Review of minibinder mutants against a Nocardia AB hydrolase-1 domain-containing protein

The target was an AB hydrolase-1 domain-containing protein from Nocardia.

Target sequence: MVVLGHSLFMDQEMFAPQVRALTPDYRLIAIDSRGHGPSEDPGTPFSYWDLARDAWAVVDALGLEHVVVGGVAHGGFTALRMALLAHSRVDGLIVIGSTAAAMPARRKVGYREVFDAWTGDVPLAPTVKMVSSLMIGAGAEDQKPWRDKWLASDRVRARLAGECLVNRDSVLELLGDIECPALVIRGMADQANDAGEMDEMARALGRPTEVHTIAGASLTPNLTHPDEVNPLLRSFLDGLH

Starting binder sequence: GREEVIAIVEGPDSVRLYAHMREGRHISVFLYNERIFAENLKRHVTPDAQGRYRVPAAPVARLRR

All structures and changes in binding described here came from computation, not experiment.

1. R16->V, in the binder's second strand, was predicted to destabilize the complex severely. The arginine had only grazed target P38, and valine made no lasting target contact. Binder Y18 also came away from target P38, while binder I27 shifted from target R34 to S39 and V58. The weak original contact did not explain so large a loss, though the rearrangement suggested an indirect effect. The starting design remained the current lead.

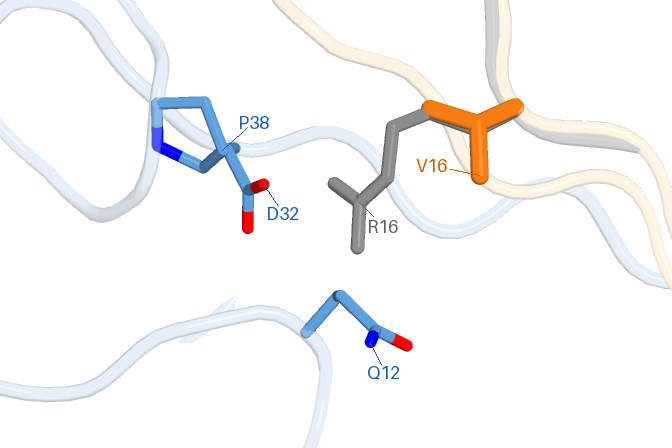
R16->V near target Q12, D32 and P38, with the old side chain in gray, the new one in orange and target residues in blue. In every panel, a dashed line is a polar contact in that particular model; the description keeps to bonds found in a majority of the models.

2. M21->H/A61->W underperformed the current lead by a wide margin in silico and was dropped. In the second strand, binder M21 had rested against target helix residues D54 and A57, whereas histidine reached only D54. Tryptophan in the binder's second helix merely brushed target L62, which lost its packing with binder V60 and its backbone hydrogen bond with binder R64. Either the more polar histidine or the bulky tryptophan could have been responsible.

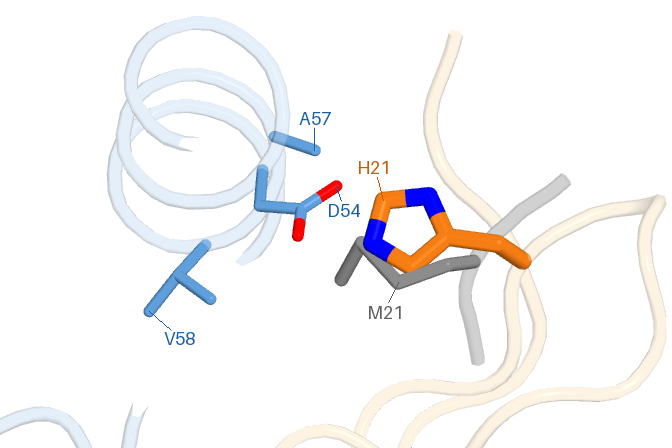
M21->H beside target D54, A57 and V58.

3. V29->N was expected to reduce affinity sharply and was not kept. The valine, midway along the binder's third strand, had packed against target I31 and V58. A polar amide would plausibly pay to shed its water beside these hydrophobic side chains, but the mutant could not be placed reliably on the target, so its contacts were unknown.

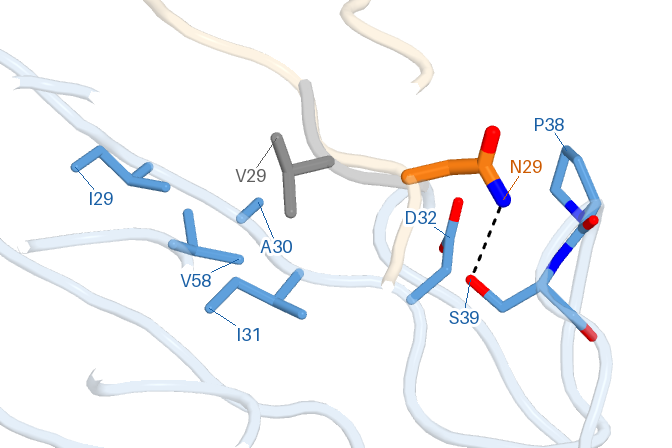
V29->N with surrounding target residues, including I29, I31 and V58.

4. R25->F outperformed the starting design in silico and became the current lead. This third-strand arginine had formed a salt bridge with target D54, but also lay close to the positive charge of target R34. Phenylalanine kept the packing against target R34, E40 and P42 and extended it to D41. Removing the repulsion and laying a flat ring against this loop probably outweighed the lost salt bridge.

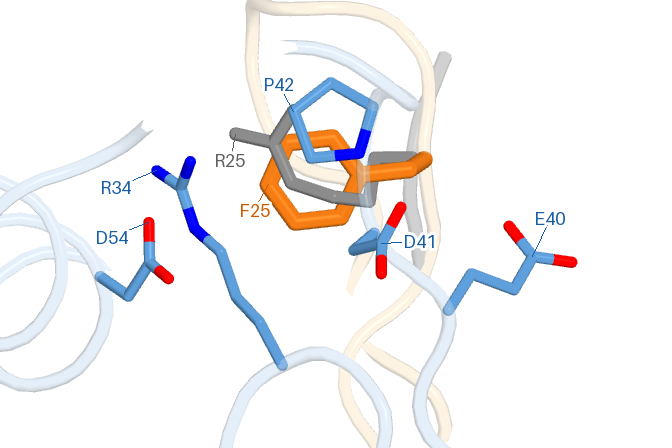
R25->F among target R34, E40, D41, P42 and D54.

5. F25->Y/F30->V left predicted affinity essentially unchanged, and the pair was not adopted. Tyrosine retained the ring's loop contacts and added hydrogen bonds to target R34 and D54. Farther along the third strand, binder V30 lay against target Q12 and paired with the backbone of target A30, just as phenylalanine had. The new hydrogen bonds may only have repaid the cost of taking polar groups out of water, or the mutations may have offset each other.

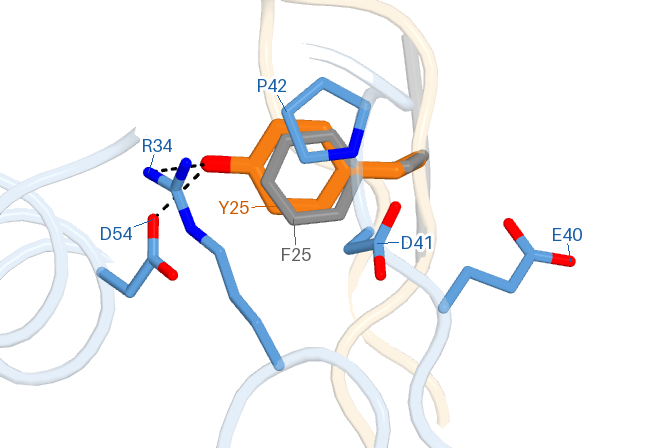
F25->Y among target R34, E40, D41, P42 and D54.

6. M21->R/H26->R performed on a par with the current lead in silico and was set aside. Binder R21 replaced methionine's packing on target D54 and A57 with a salt bridge to D54. In the third strand, binder R26 preserved the backbone pairing with target E40 and hydrogen-bonded to the backbone of target P38. Losses elsewhere, including the hydrogen bond from binder S28 to target D32, may have cancelled these gains.

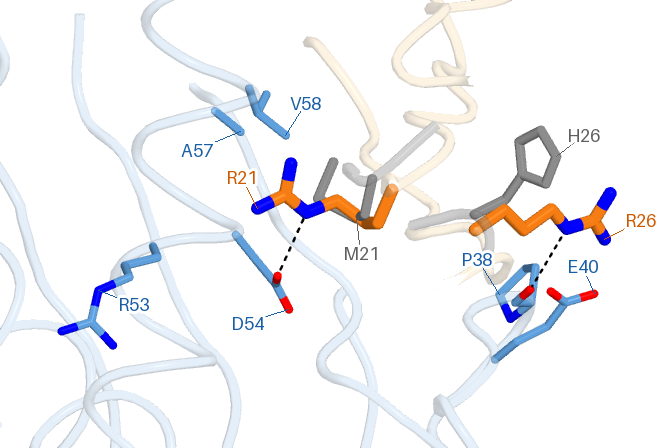
M21->R/H26->R with target P38, E40, R53, D54, A57 and V58.

7. L31->W was predicted to destabilize the complex greatly and was rejected. The third-strand leucine had sat against target I29 and L62. Tryptophan touched both and also reached target M1, while binder N33 lost its packing on target Y26. The contacts alone did not account for the penalty, but the large, rigid ring may have fitted poorly in a space suited to leucine.

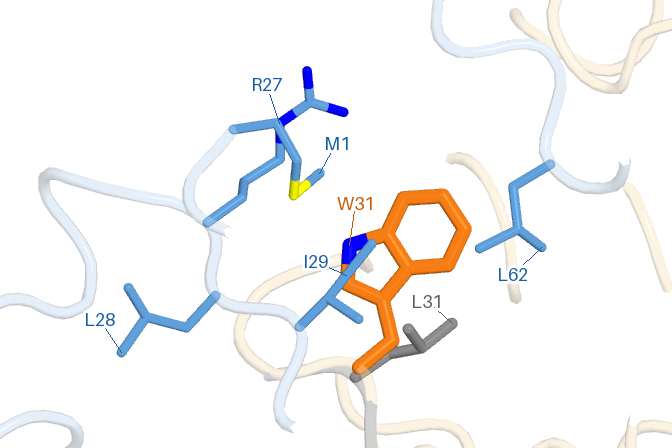
L31->W beside target M1, R27, L28, I29 and L62.

8. S14->V/F30->V was expected to enhance affinity, and both mutations entered the current lead. Binder position 14, in the second strand, had no persistent target contact as either residue. Binder position 30 kept its packing on target Q12 and its backbone pairing with target A30, so the contacts offered no explanation. Valine favors strand geometry and might have steadied the binder's sheet, but neither mutation could be credited separately.

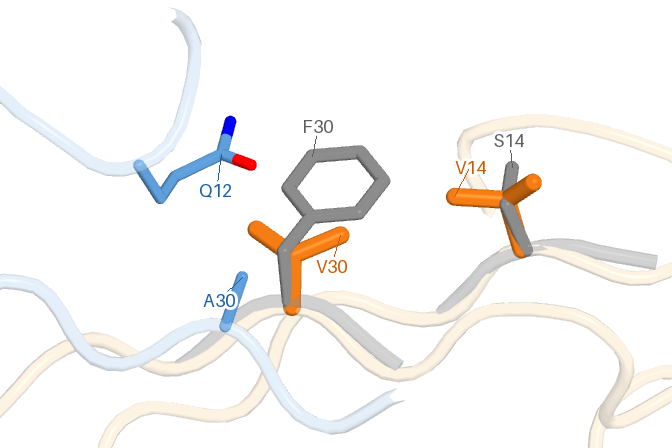
S14->V/F30->V with target Q12 and A30.

9. N33->Q made no appreciable difference to predicted stability and was not retained. In the loop after the binder's third strand, asparagine had hydrogen-bonded to the backbones of target P24 and Y26. The longer glutamine lost those bonds but still lay against target T23, P24 and R27, and its own backbone bonded to R27. The exchange appeared to be roughly even.

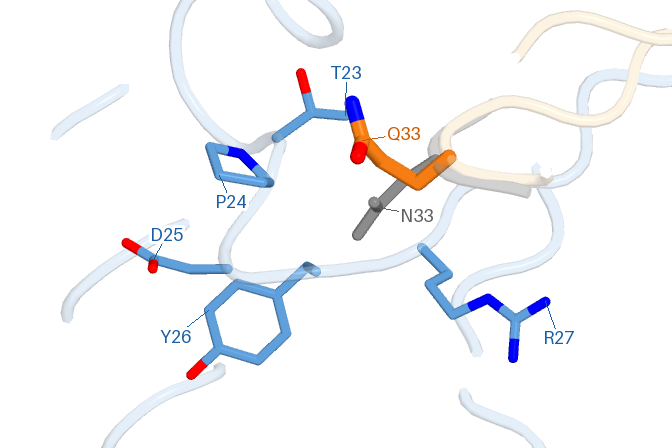
N33->Q beside target T23, P24, D25, Y26 and R27.

10. F25->Y/V29->P roughly matched the current lead in silico and did not replace it. Tyrosine again hydrogen-bonded to target R34 and D54, while binder S28 lost its side-chain hydrogen bond and packing with target D32. Proline often disrupts strands, yet here it maintained valine's contacts with target I31 and V58. Set beside the asparagine of mutant 3, this suggested that nonpolar character mattered more than exact shape at binder position 29.

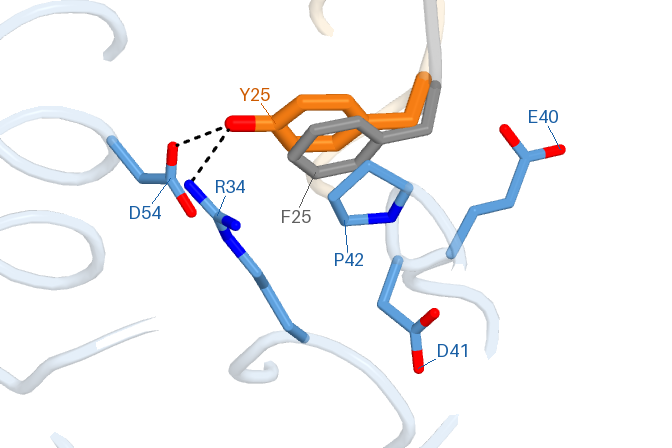
F25->Y with target D54 and loop residues R34, E40, D41 and P42.

11. R2->V was predicted to stabilize the complex and was carried into the current lead. The arginine, in the binder's N-terminal loop, had found no stable partner on the target. Valine settled against target helix residues A57, V58 and A61, although binder M21 gave up its own contact with A57. Binder H26 also gained a hydrogen bond to the backbone of target P38. Covering the helix's nonpolar face with a compact hydrophobic group was the likeliest source of the gain.

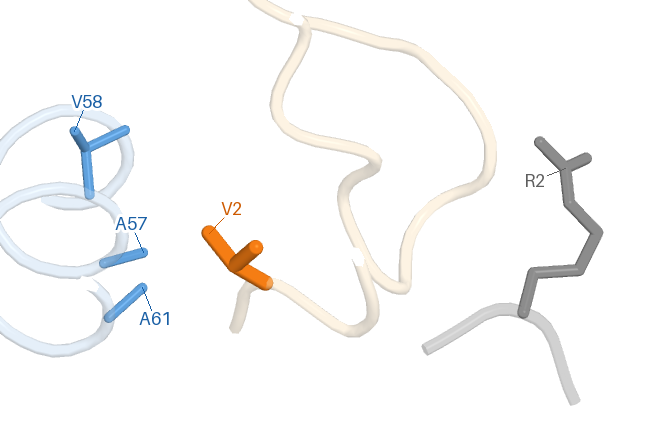
R2->V near target A57, V58 and A61, with the old binder superimposed on the new pose.

12. Y32->F was expected neither to enhance nor to reduce affinity, so tyrosine stayed. Removing the hydroxyl from this third-strand residue eliminated a hydrogen bond to target Q12. The ring still rested on target V19 and L28, and the backbone still paired with L28, which implied that the hydroxyl contributed little.

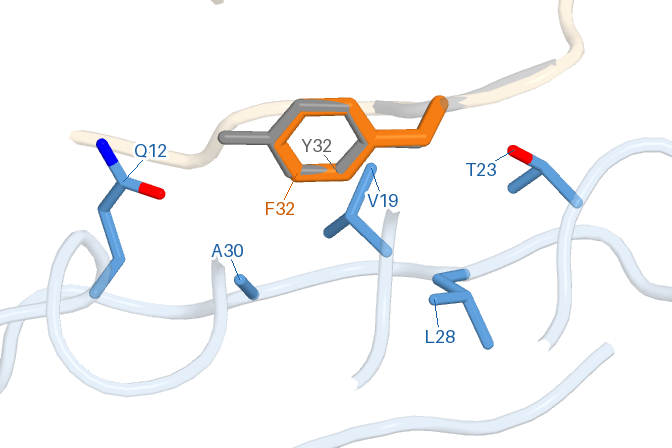
Y32->F among target Q12, V19, T23, L28 and A30.

13. F25->Y, this time alone, came out level with the current lead in silico, and phenylalanine was kept. Tyrosine formed its hydrogen bonds to target R34 and D54 but no longer packed against target E40 and D41. Binder V2 also lost target V58, and binder M21 lost target D54. Together with mutants 5 and 10, this indicated that the extra polar bonds brought no net benefit.

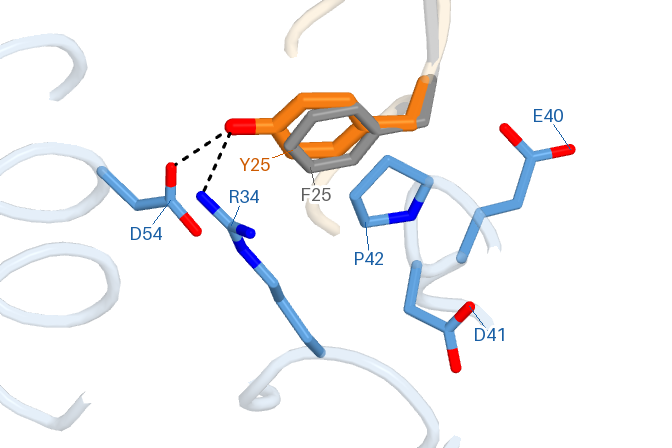
F25->Y beside target R34, E40, D41, P42 and D54.

14. H26->E had little effect on predicted affinity and was not taken forward. Glutamate gave up histidine's side-chain hydrogen bonds to target E40 and the target P38 backbone, and it placed a negative charge near E40. Its main-chain bonds to E40 survived. Since arginine had also been tolerated in mutant 6, binder position 26 seemed to work chiefly through its backbone.

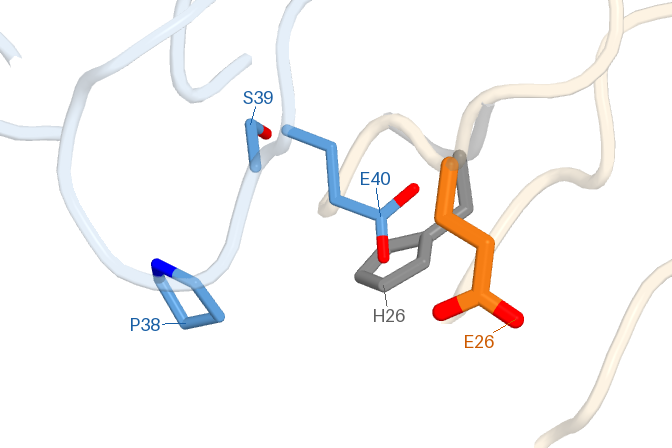
H26->E alongside target P38, S39 and E40.

15. V2->A/L31->A underperformed in silico, leaving the current lead in place. Binder A2 only skimmed the target helix that valine had covered, and binder A31 no longer reached target I29 and L62. Binder L17, M21 and V29 picked up contacts on those surfaces, apparently without making up the difference. Lost hydrophobic packing was the probable cause, though the share of each mutation was unresolved.

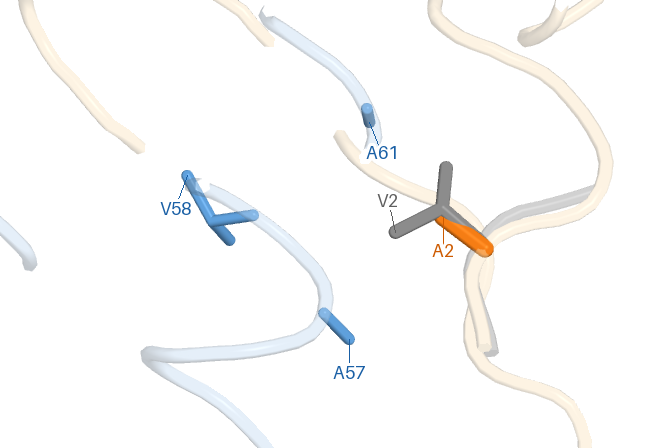
V2->A facing target A57, V58 and A61.

16. With N33->K, the complex was predicted to be about as stable as before, and asparagine was retained. Lysine hydrogen-bonded to the backbones of target T23 and P24, in place of P24 and Y26, and of the earlier packing it kept only that on target R27. Like glutamine, it appeared to offer another workable polar arrangement at this target loop.

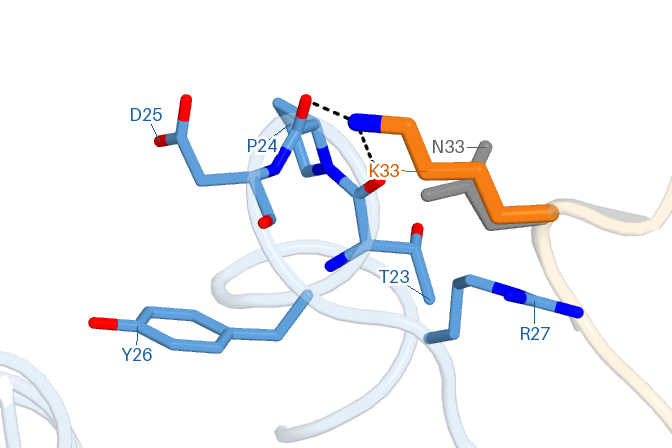
N33->K next to target T23, P24, D25, Y26 and R27.

17. N33->F/A57->R was expected to reduce affinity substantially and was discarded. Phenylalanine lay against target T23 and P24 but made none of the hydrogen bonds seen with asparagine, glutamine or lysine. In another binder loop, A57 had lightly touched target A61, and arginine held no consistent contact. Packing was also lost between binder V2 and target V58, and between binder R64 and target L62. The missing hydrogen bonds were a plausible cause, but an effect of the arginine could not be excluded.

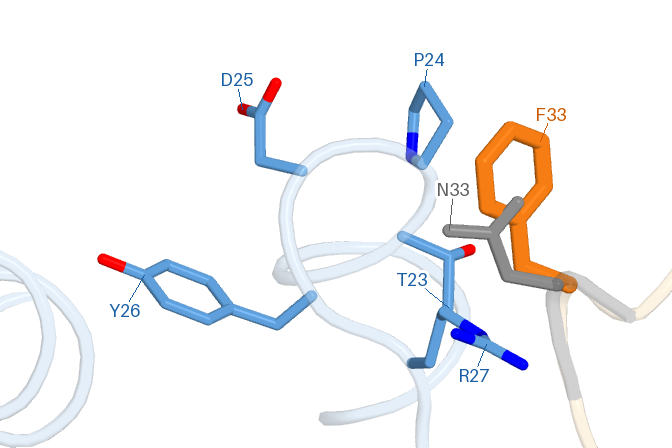
N33->F near target T23, P24, D25, Y26 and R27.

The best design overall was mutant 11, which carried R2->V/S14->V/R25->F/F30->V. It far outperformed the starting design in silico, and its interface was modelled with confidence.

Final binder sequence: GVEEVIAIVEGPDVVRLYAHMREGFHISVVLYNERIFAENLKRHVTPDAQGRYRVPAAPVARLRR

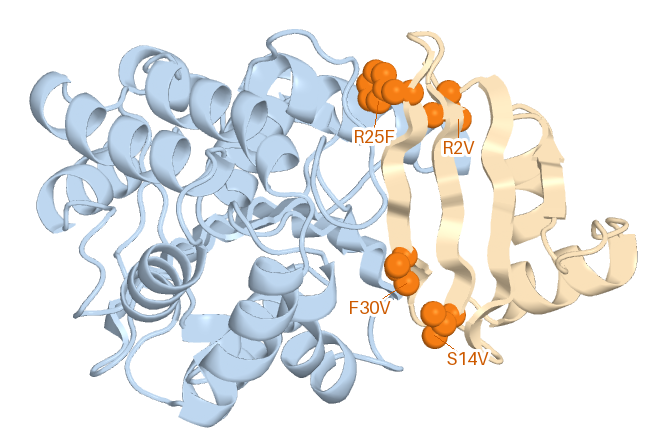
The final complex, with the target in pale blue, the binder in pale orange and the side chains that differ from the start as orange spheres.

The predictions favored a binder whose third strand ran along the target, with binder positions 26, 28, 30 and 32 pairing backbone to backbone with target E40, D32, A30 and L28, respectively. Where tested, these positions allowed some freedom in the side chain: histidine or either charge at 26, valine or phenylalanine at 30, and tyrosine or phenylalanine at 32.

Beside that pairing, the models preferred nonpolar groups of suitable size. These were a compact residue at binder position 29 against target I31 and V58, leucine at binder position 31 against target I29 and L62, and valine at binder position 2 against target A57, V58 and A61. At one end of the strand, binder position 25 did best with an uncharged aromatic ring beside target R34 and P42. At the other, binder position 33 accepted polar residues that could hydrogen-bond to the target segment from T23 to R27. Binder R16, which formed a salt bridge with target D32 in the final model, also appeared worth keeping.

The predictions argued against valine at binder position 16, asparagine at 29 and tryptophan at 31, and against the pairs M21->H/A61->W, V2->A/L31->A and N33->F/A57->R. Added hydrogen bonds or a salt bridge to target D54 brought no predicted gain, so the favored approach was to preserve the backbone pairing and cover the neighboring nonpolar surfaces without crowding them.